Side-chain changes at a nanobody interface with PqqD

The target is coenzyme PQQ synthesis protein D (PqqD) from Micromonosporaceae, and the sequence used may represent one domain of it. The binding site spans an exposed strand edge and the neighboring helices. All structures and binding effects described here are computed, and none has been measured.

Target sequence: MSEQQTTHRVDRARVVWRQTGQEIVVLDTVGAVYYGLDRSGALLWELLVTGTPESELVARLVRDAPVDPAQARKDVHTFLTELRRHGLLEPV

Starting nanobody (VHH) sequence: EVQLQASGGGFVQPGGSLRLSCAASGYPISELNVGWFRQAPGKEREFVSAIKNIGIILTYYADSVKGRFTISRDNSKNTVYLQMNSLRAEDTATYYCAPFKDTVYVTDEAYYDYWGQGTQVTVSS

In silico complex, binder last:
């Protein structure tokens, strides 16, 4: 049995975004709120634009925002949960 | 006991800039979520900006301040800053900072724990 992973993707019908330095600014066109993502959030957002499983997000943080893998898993899970609560990701 | 103190307000001409400070005492700012609200005379208090730490730093801005205001944090000074650029007359208000608990309702003042003294920003020619 192959491992089953959800693909997480930005809801492009709802949001627009722009790179500003090492950060990203996101406009929620439905909720009329602007979000800023720090460098770590921006790295994850880039993967979420094209669609990515959670494991790839964790790998990106371990590689480029050197945190240990257990902390990276926590941070990614919390980040995805937060984005879904704000309605910024495609429904799964 | 956590205390947040807002400062840095003043009188400025349209198009000018100010930087507000929200300094924490008795608790590390790095462990707080902090938001800014403002209230003009005769108006309800309204959300301006917030900074939230969930391992990744999230910042939030009201539509009315898009591209003009930037919220940031300096842990070494135990302070959150609100950099206000391209100021307009409608930005005239008393600005308040307050901590909030982990919530997605960052624009709802009911989720903020207490309100300290504000700092006055007056934008006029």
């Amino acid at each position: 049995m192959s491992e089953q992973q959800t693909t997480h993707r930005v809801d492009r019908a709802r949001v627009v975004w722009r790179q500003t330095g090492q950060e990203i600014v996101v406009l929620d066109t439905v909720g009329a709120v602007y979000y800023g993502l720090d460098r770590s959030g921006a790295l994850l957002w880039e993967l979420l634009v094209t669609g990515t499983p959670e494991s790839e997000l964790v790998a990106r943080l371990v590689r480029d925002a050197p945190v240990d893998p257990a902390q990276a898993r926590k941070d990614v899970h919390t980040f995805l949960t937060e984005l879904r609560r704000h309605g910024l990701l495609e429904p799964v | 006991e956590v205390q947040l103190q807002a400062s840095g307000g003043g009188f400025v001409q349209p198009g000018g800039s100010l930087r507000l400070s929200c300094a924490a005492s008795g608790y590390p700012i790095s462990e707080l979520n902090v938001g800014w609200f403002r209230q003009a005379p005769g108006k309800e208090r309204e959300f301006v900006s917030a900074i939230k730490n969930i391992g990744i730093i999230l910042t939030y801005y009201a539509d009315s301040v898009k591209g003009r205001f930037t919220i940031s944090r300096d842990n070494s000074k135990n302070t959150v800053y609100l950099q206000m650029n391209s100021l307009r007359a409608e930005d005239t208000a008393t600005y308040y900072c307050a901590p909030f608990k982990d919530t997605v309702y960052v624009t709802d003042e009911a989720y903020y724990d207490y309100w300290g003294q504000g700092t006055q920003v007056t934008v006029s020619s």

Residues are numbered sequentially along each chain, not by an antibody scheme. In the starting model, binder residues 57, 59 and 61 form backbone hydrogen bonds with target D38, G36 and Y34. CDR2 also lies against the helix bearing target F79 and E82, while CDR3 reaches target R85 and H86. Each variant is built on the best design so far, the incumbent, and compared with it.

The first change is L58I, at a CDR2 leucine that rests against target E82. With it in place, the binder is predicted to outbind the starting design. The isoleucine retains that contact and also reaches target L37 and F79, so its branched shape probably fits this nonpolar patch better. The variant becomes the incumbent.

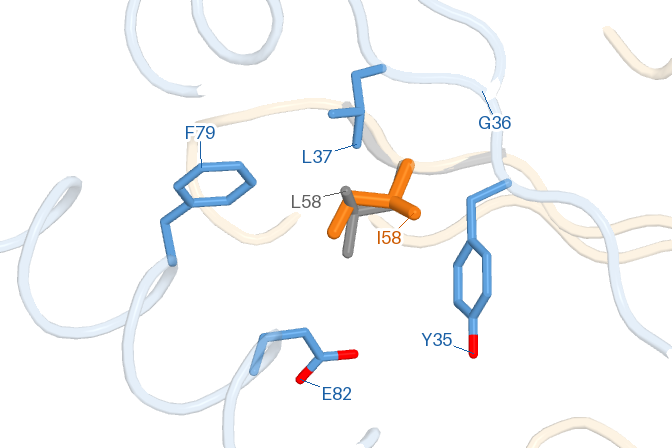
L58I near target L37, F79 and E82, with the old side chain in gray, the new one in orange and target residues in blue. In every panel, a dashed line is a polar contact in that particular model; the description keeps to bonds found in a majority of the models.

G55L replaces a CDR2 glycine that only grazes target D75. The computed verdict for binding is impairment, and the change is dropped. The leucine lies against D75, but binder I54 loses target F79 and E82, and binder I56 loses target G41. A bulky side chain here seems to displace its neighbors.

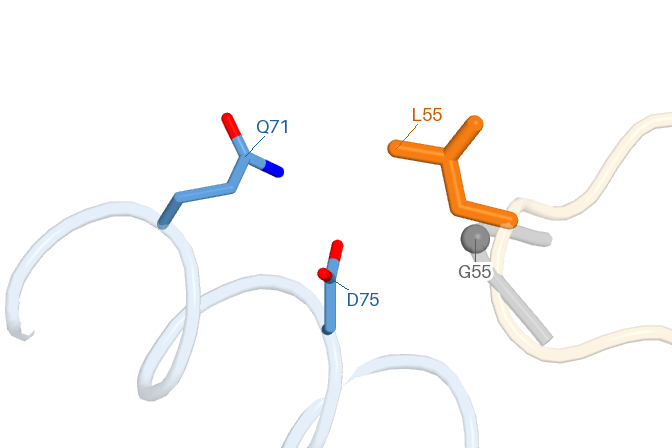
G55L with target Q71 and D75.

G55P replaces the same lightly engaged glycine. There is reason to expect that it makes binding stronger, and it is carried forward. Proline also meets target D75 and costs its neighbors the same F79 and G41 contacts, but binder I54 stays on target E82. Its compact ring may suit the limited space while restraining the loop.

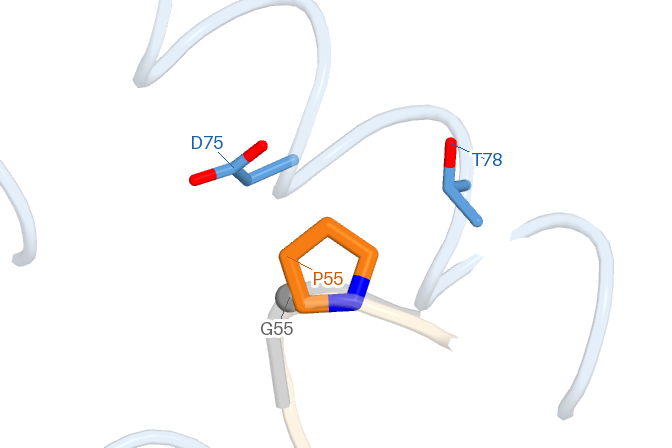
G55P with target D75 and T78.

K52N+P55L+I58V+T103P alters the lysine that forms a salt bridge with target E82, the proline against target D75, the isoleucine on the nonpolar patch, and a CDR3 threonine that brushes target R85. The model suggests that the combination greatly loosens binding, and it is discarded. The variant cannot be placed on the target with confidence, so its contacts are unknown. Losing the salt bridge and placing leucine at 55 are plausible liabilities, but neither is isolated.

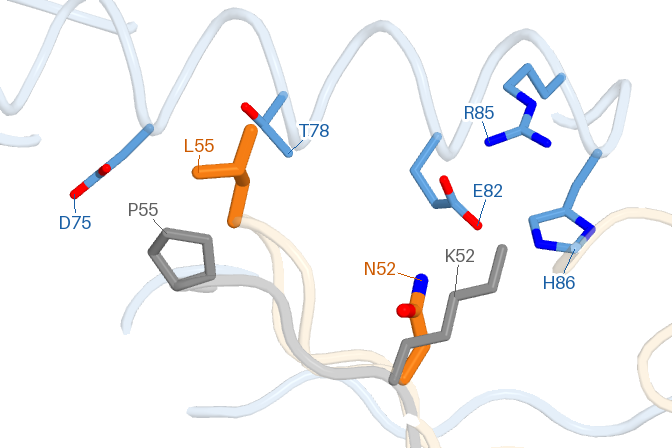
P55L and K52N, with the variant laid onto the earlier design's pose, near target D75, E82 and R85.

T103M changes only that threonine at the margin of target R85. Its predicted effect on binding is strongly negative, and the incumbent stands. Methionine makes fuller contact with R85, but binder D102 loses its salt bridge to that arginine and binder Y60 loses its hydrogen bond to target H86. The longer side chain may disturb polar interactions worth more than the contact it adds.

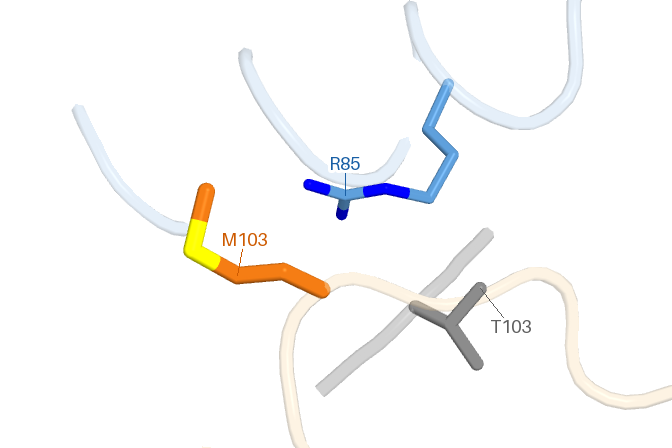
T103M beside target R85, with the old binder laid onto the new pose.

I57M concerns a CDR2 residue that lies against target D38 and hydrogen-bonds to it through the backbone. In the prediction, the variant roughly matches the incumbent, and it is not adopted. The backbone bond survives, although the packing against D38 and some neighboring contacts with target L37 and E82 disappear. This suggests that a flexible side chain can stand in for isoleucine here.

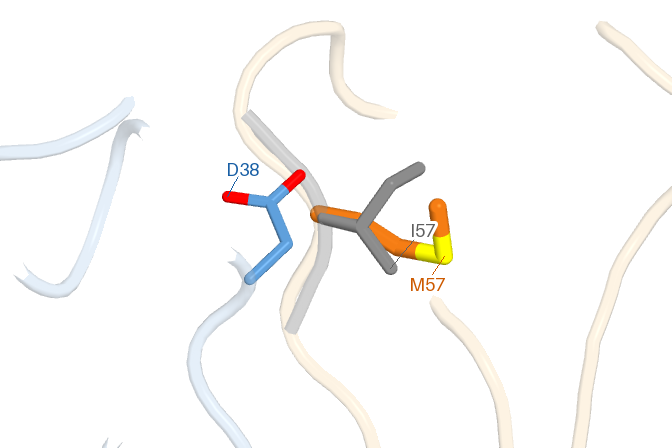
I57M with target D38.

I54L+P55S+I56F+V104P changes both loops. Beforehand, binder I54 touches target T78 and E82, P55 touches target D75, I56 touches target S40, D75 and F79, and V104 touches target R85 and H86. The computed verdict is improvement, and this variant becomes the incumbent.

L54 now lies against target D75 and T78. S55 hydrogen-bonds to D75 through both side chain and backbone and reaches target L61 and V67. F56 settles among target S40, G41, L44, L61 and F79, a largely nonpolar pocket suited to an aromatic ring. P104 meets target E82 and R85, with a backbone hydrogen bond to target H86. CDR2 appears more deeply seated, though this comparison cannot divide the credit among the changes.

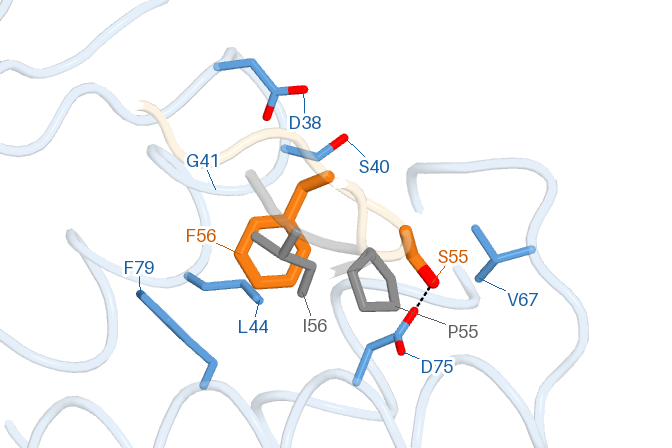
I56F and P55S with target S40, G41, L44, V67, D75 and F79.

D102T replaces a CDR3 aspartate that, in the new incumbent, has no persistent contact with the target. Binding is expected to be neither stronger nor weaker, and the aspartate stays. The threonine only skims target T78, consistent with a position that now contributes little.

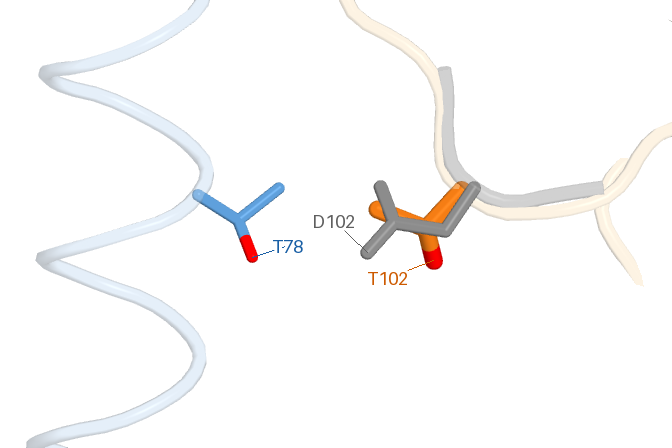
D102T with target T78.

L54T+I58Y+T59N+Y105S replaces the leucine on target D75 and T78, the isoleucine on target L37 and F79, the threonine bonded to the backbone of target G36, and a CDR3 tyrosine that grazes target R85. The modeled complex suggests looser binding, and the set is not kept. N59 preserves the bonds to G36, and S105 remains peripheral. Y58 leaves F79 and hydrogen-bonds to target E23, T54 has no lasting contact, and binder S55 loses its hydrogen bonds to D75. The new strand-side contacts apparently fail to repay the loss along the helix.

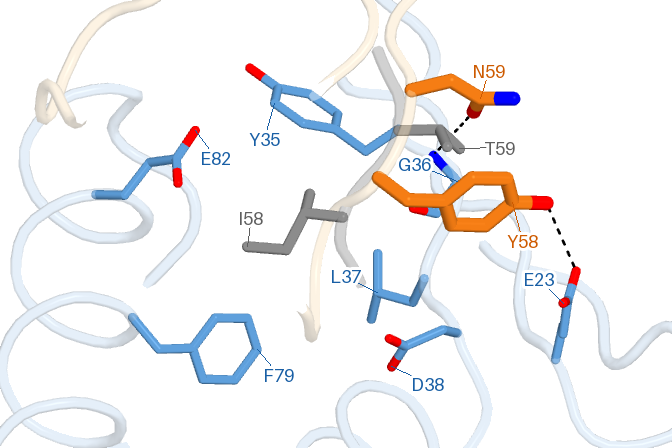
I58Y and T59N with target E23, G36, L37, D38 and F79.

F56Y adds a hydroxyl to the ring lodged among target S40, G41, L44, L61 and F79. The computed effect is strongly negative, so phenylalanine is retained. The tyrosine hydrogen-bonds to the backbone of target D75 and F79 but no longer touches target L61. Burying a hydroxyl in this pocket probably costs more, in desolvation and fit, than those bonds return.

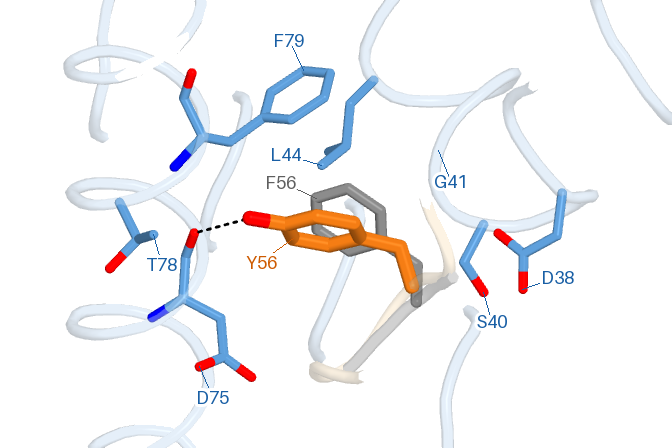
F56Y with target S40, G41, L44, D75 and F79.

S55E replaces the serine that hydrogen-bonds to target D75 and touches target L61 and V67. With it in place, the binder is predicted to fall far short of the incumbent, which is kept. The glutamate sets a negative charge beside D75 and preserves neither the hydrogen bonds nor the deeper contacts, while binder L54 leaves D75 and target T78. Repulsion and size probably both contribute.

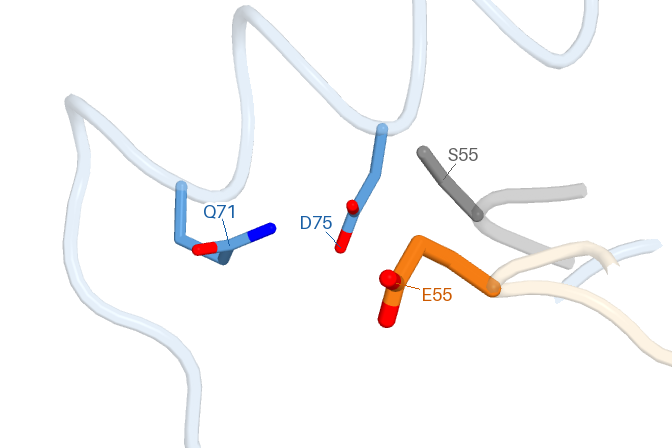
S55E near target Q71 and D75, with the old binder laid onto the new pose.

S55N puts a neutral amide in place of the same D75-bonded serine. The computed verdict is severe impairment, and the change is set aside. Asparagine still hydrogen-bonds to target D75, but the backbone bond and the contacts with target L61 and V67 are gone. A hydrogen-bond donor is therefore unlikely to suffice unless it is also small.

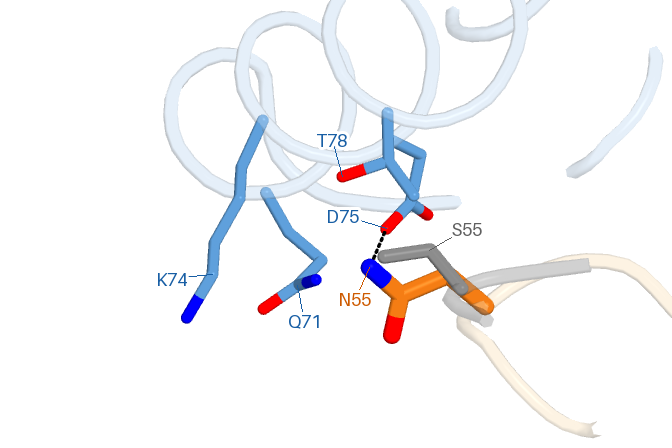
S55N near target Q71, D75 and T78, with the old binder laid onto the new pose.

S55G removes that serine's side chain from beside target D75, restoring the starting residue. There is reason to expect much weaker binding, and serine is again retained. Glycine scarcely reaches D75, and binder L54 loses its contact there too. Smallness alone thus seems insufficient, with serine probably supplying both a close fit and a hydroxyl that anchors the loop.

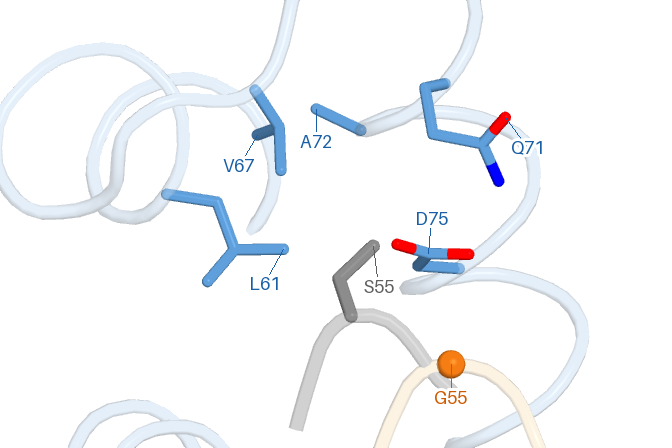
S55G with target L61, V67 and D75.

F56I+I57Q+D102P+P104G alters the ring in the pocket, the isoleucine against target D38, the unengaged aspartate, and the proline beside target E82, R85 and H86. The model suggests that this loosens binding, and the incumbent remains. I56 misses target G41, L44 and L61, whereas Q57 keeps the D38 contacts. P102 and G104 make only glancing contact, and the hydrogen bond from 104 to H86 is lost. An underfilled pocket and a slacker CDR3 could both contribute.

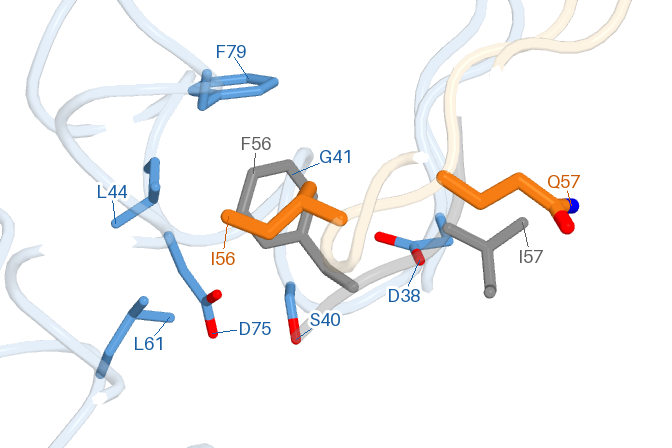
F56I and I57Q with target D38, G41, L44, L61 and F79.

K52I+L54Y+I57V+P104D replaces the lysine paired with target E82, the leucine on target D75 and T78, the isoleucine against target D38, and the CDR3 proline. The predicted effect is strongly negative, and none of these changes is kept. Y54 adds contact with target F79 and V57 maintains the D38 contacts, but I52 makes no stable contact and D104 brings a negative charge close to E82. Exchanging a salt bridge for repulsion at this glutamate is a likely cause, though it is not tested separately.

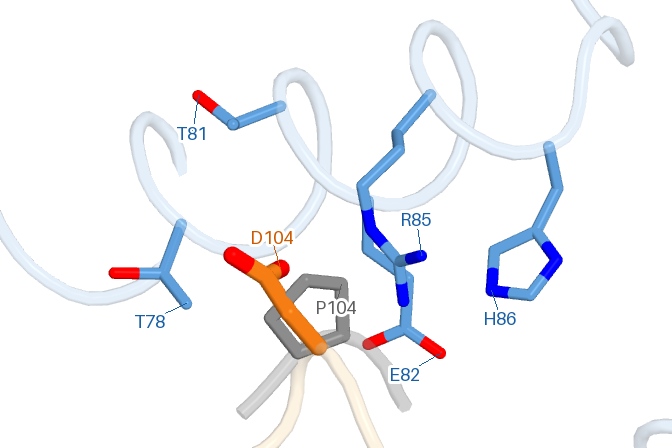
P104D with target E82, R85 and H86.

I57F places an aromatic ring at the position that lies against target D38 and bonds to it through the backbone. The variant is predicted to underperform the incumbent by a wide margin and is not adopted. The D38 interactions all persist, so the contacts do not explain the result.

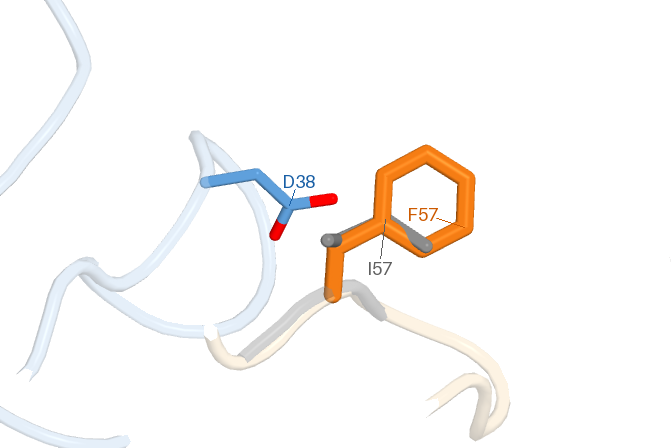
I57F with target D38.

The best design overall is therefore the incumbent formed by I54L+P55S+I56F+V104P. Relative to the start it carries I54L+G55S+I56F+L58I+V104P. Its interface is modeled with confidence, and its predicted binding is far better than that of the starting nanobody.

Final sequence: EVQLQASGGGFVQPGGSLRLSCAASGYPISELNVGWFRQAPGKEREFVSAIKNLSFIITYYADSVKGRFTISRDNSKNTVYLQMNSLRAEDTATYYCAPFKDTPYVTDEAYYDYWGQGTQVTVSS

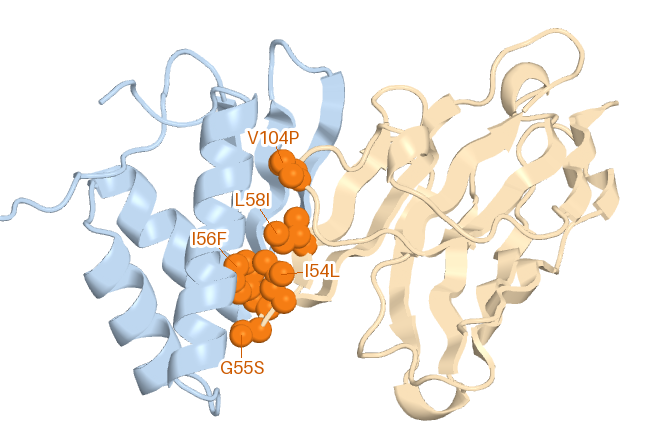
The whole final complex, with the target in pale blue, the binder in pale orange and the side chains that differ from the start as orange spheres.

For this target, the predictions favor a binder that pairs its backbone with target Y34, G36 and D38 and seats CDR2 against the helices. The clearest preferences are serine at binder position 55, small and able to hydrogen-bond to target D75, and phenylalanine at 56, filling the pocket lined by target L44, L61 and F79. Isoleucine suits position 58, against target L37 and F79, and isoleucine or methionine suits 57. Lysine at 52 opposite target E82, leucine at 54 and proline at 104 belong to the favored design, although their separate contributions are unresolved. Binder Y60, which hydrogen-bonds to target E82, is never varied, and position 102 tolerates threonine. The predictions disfavor glycine or a large side chain at 55, a hydroxyl on the ring at 56, phenylalanine at 57, methionine at 103, and probably any added negative charge near target D75 or E82.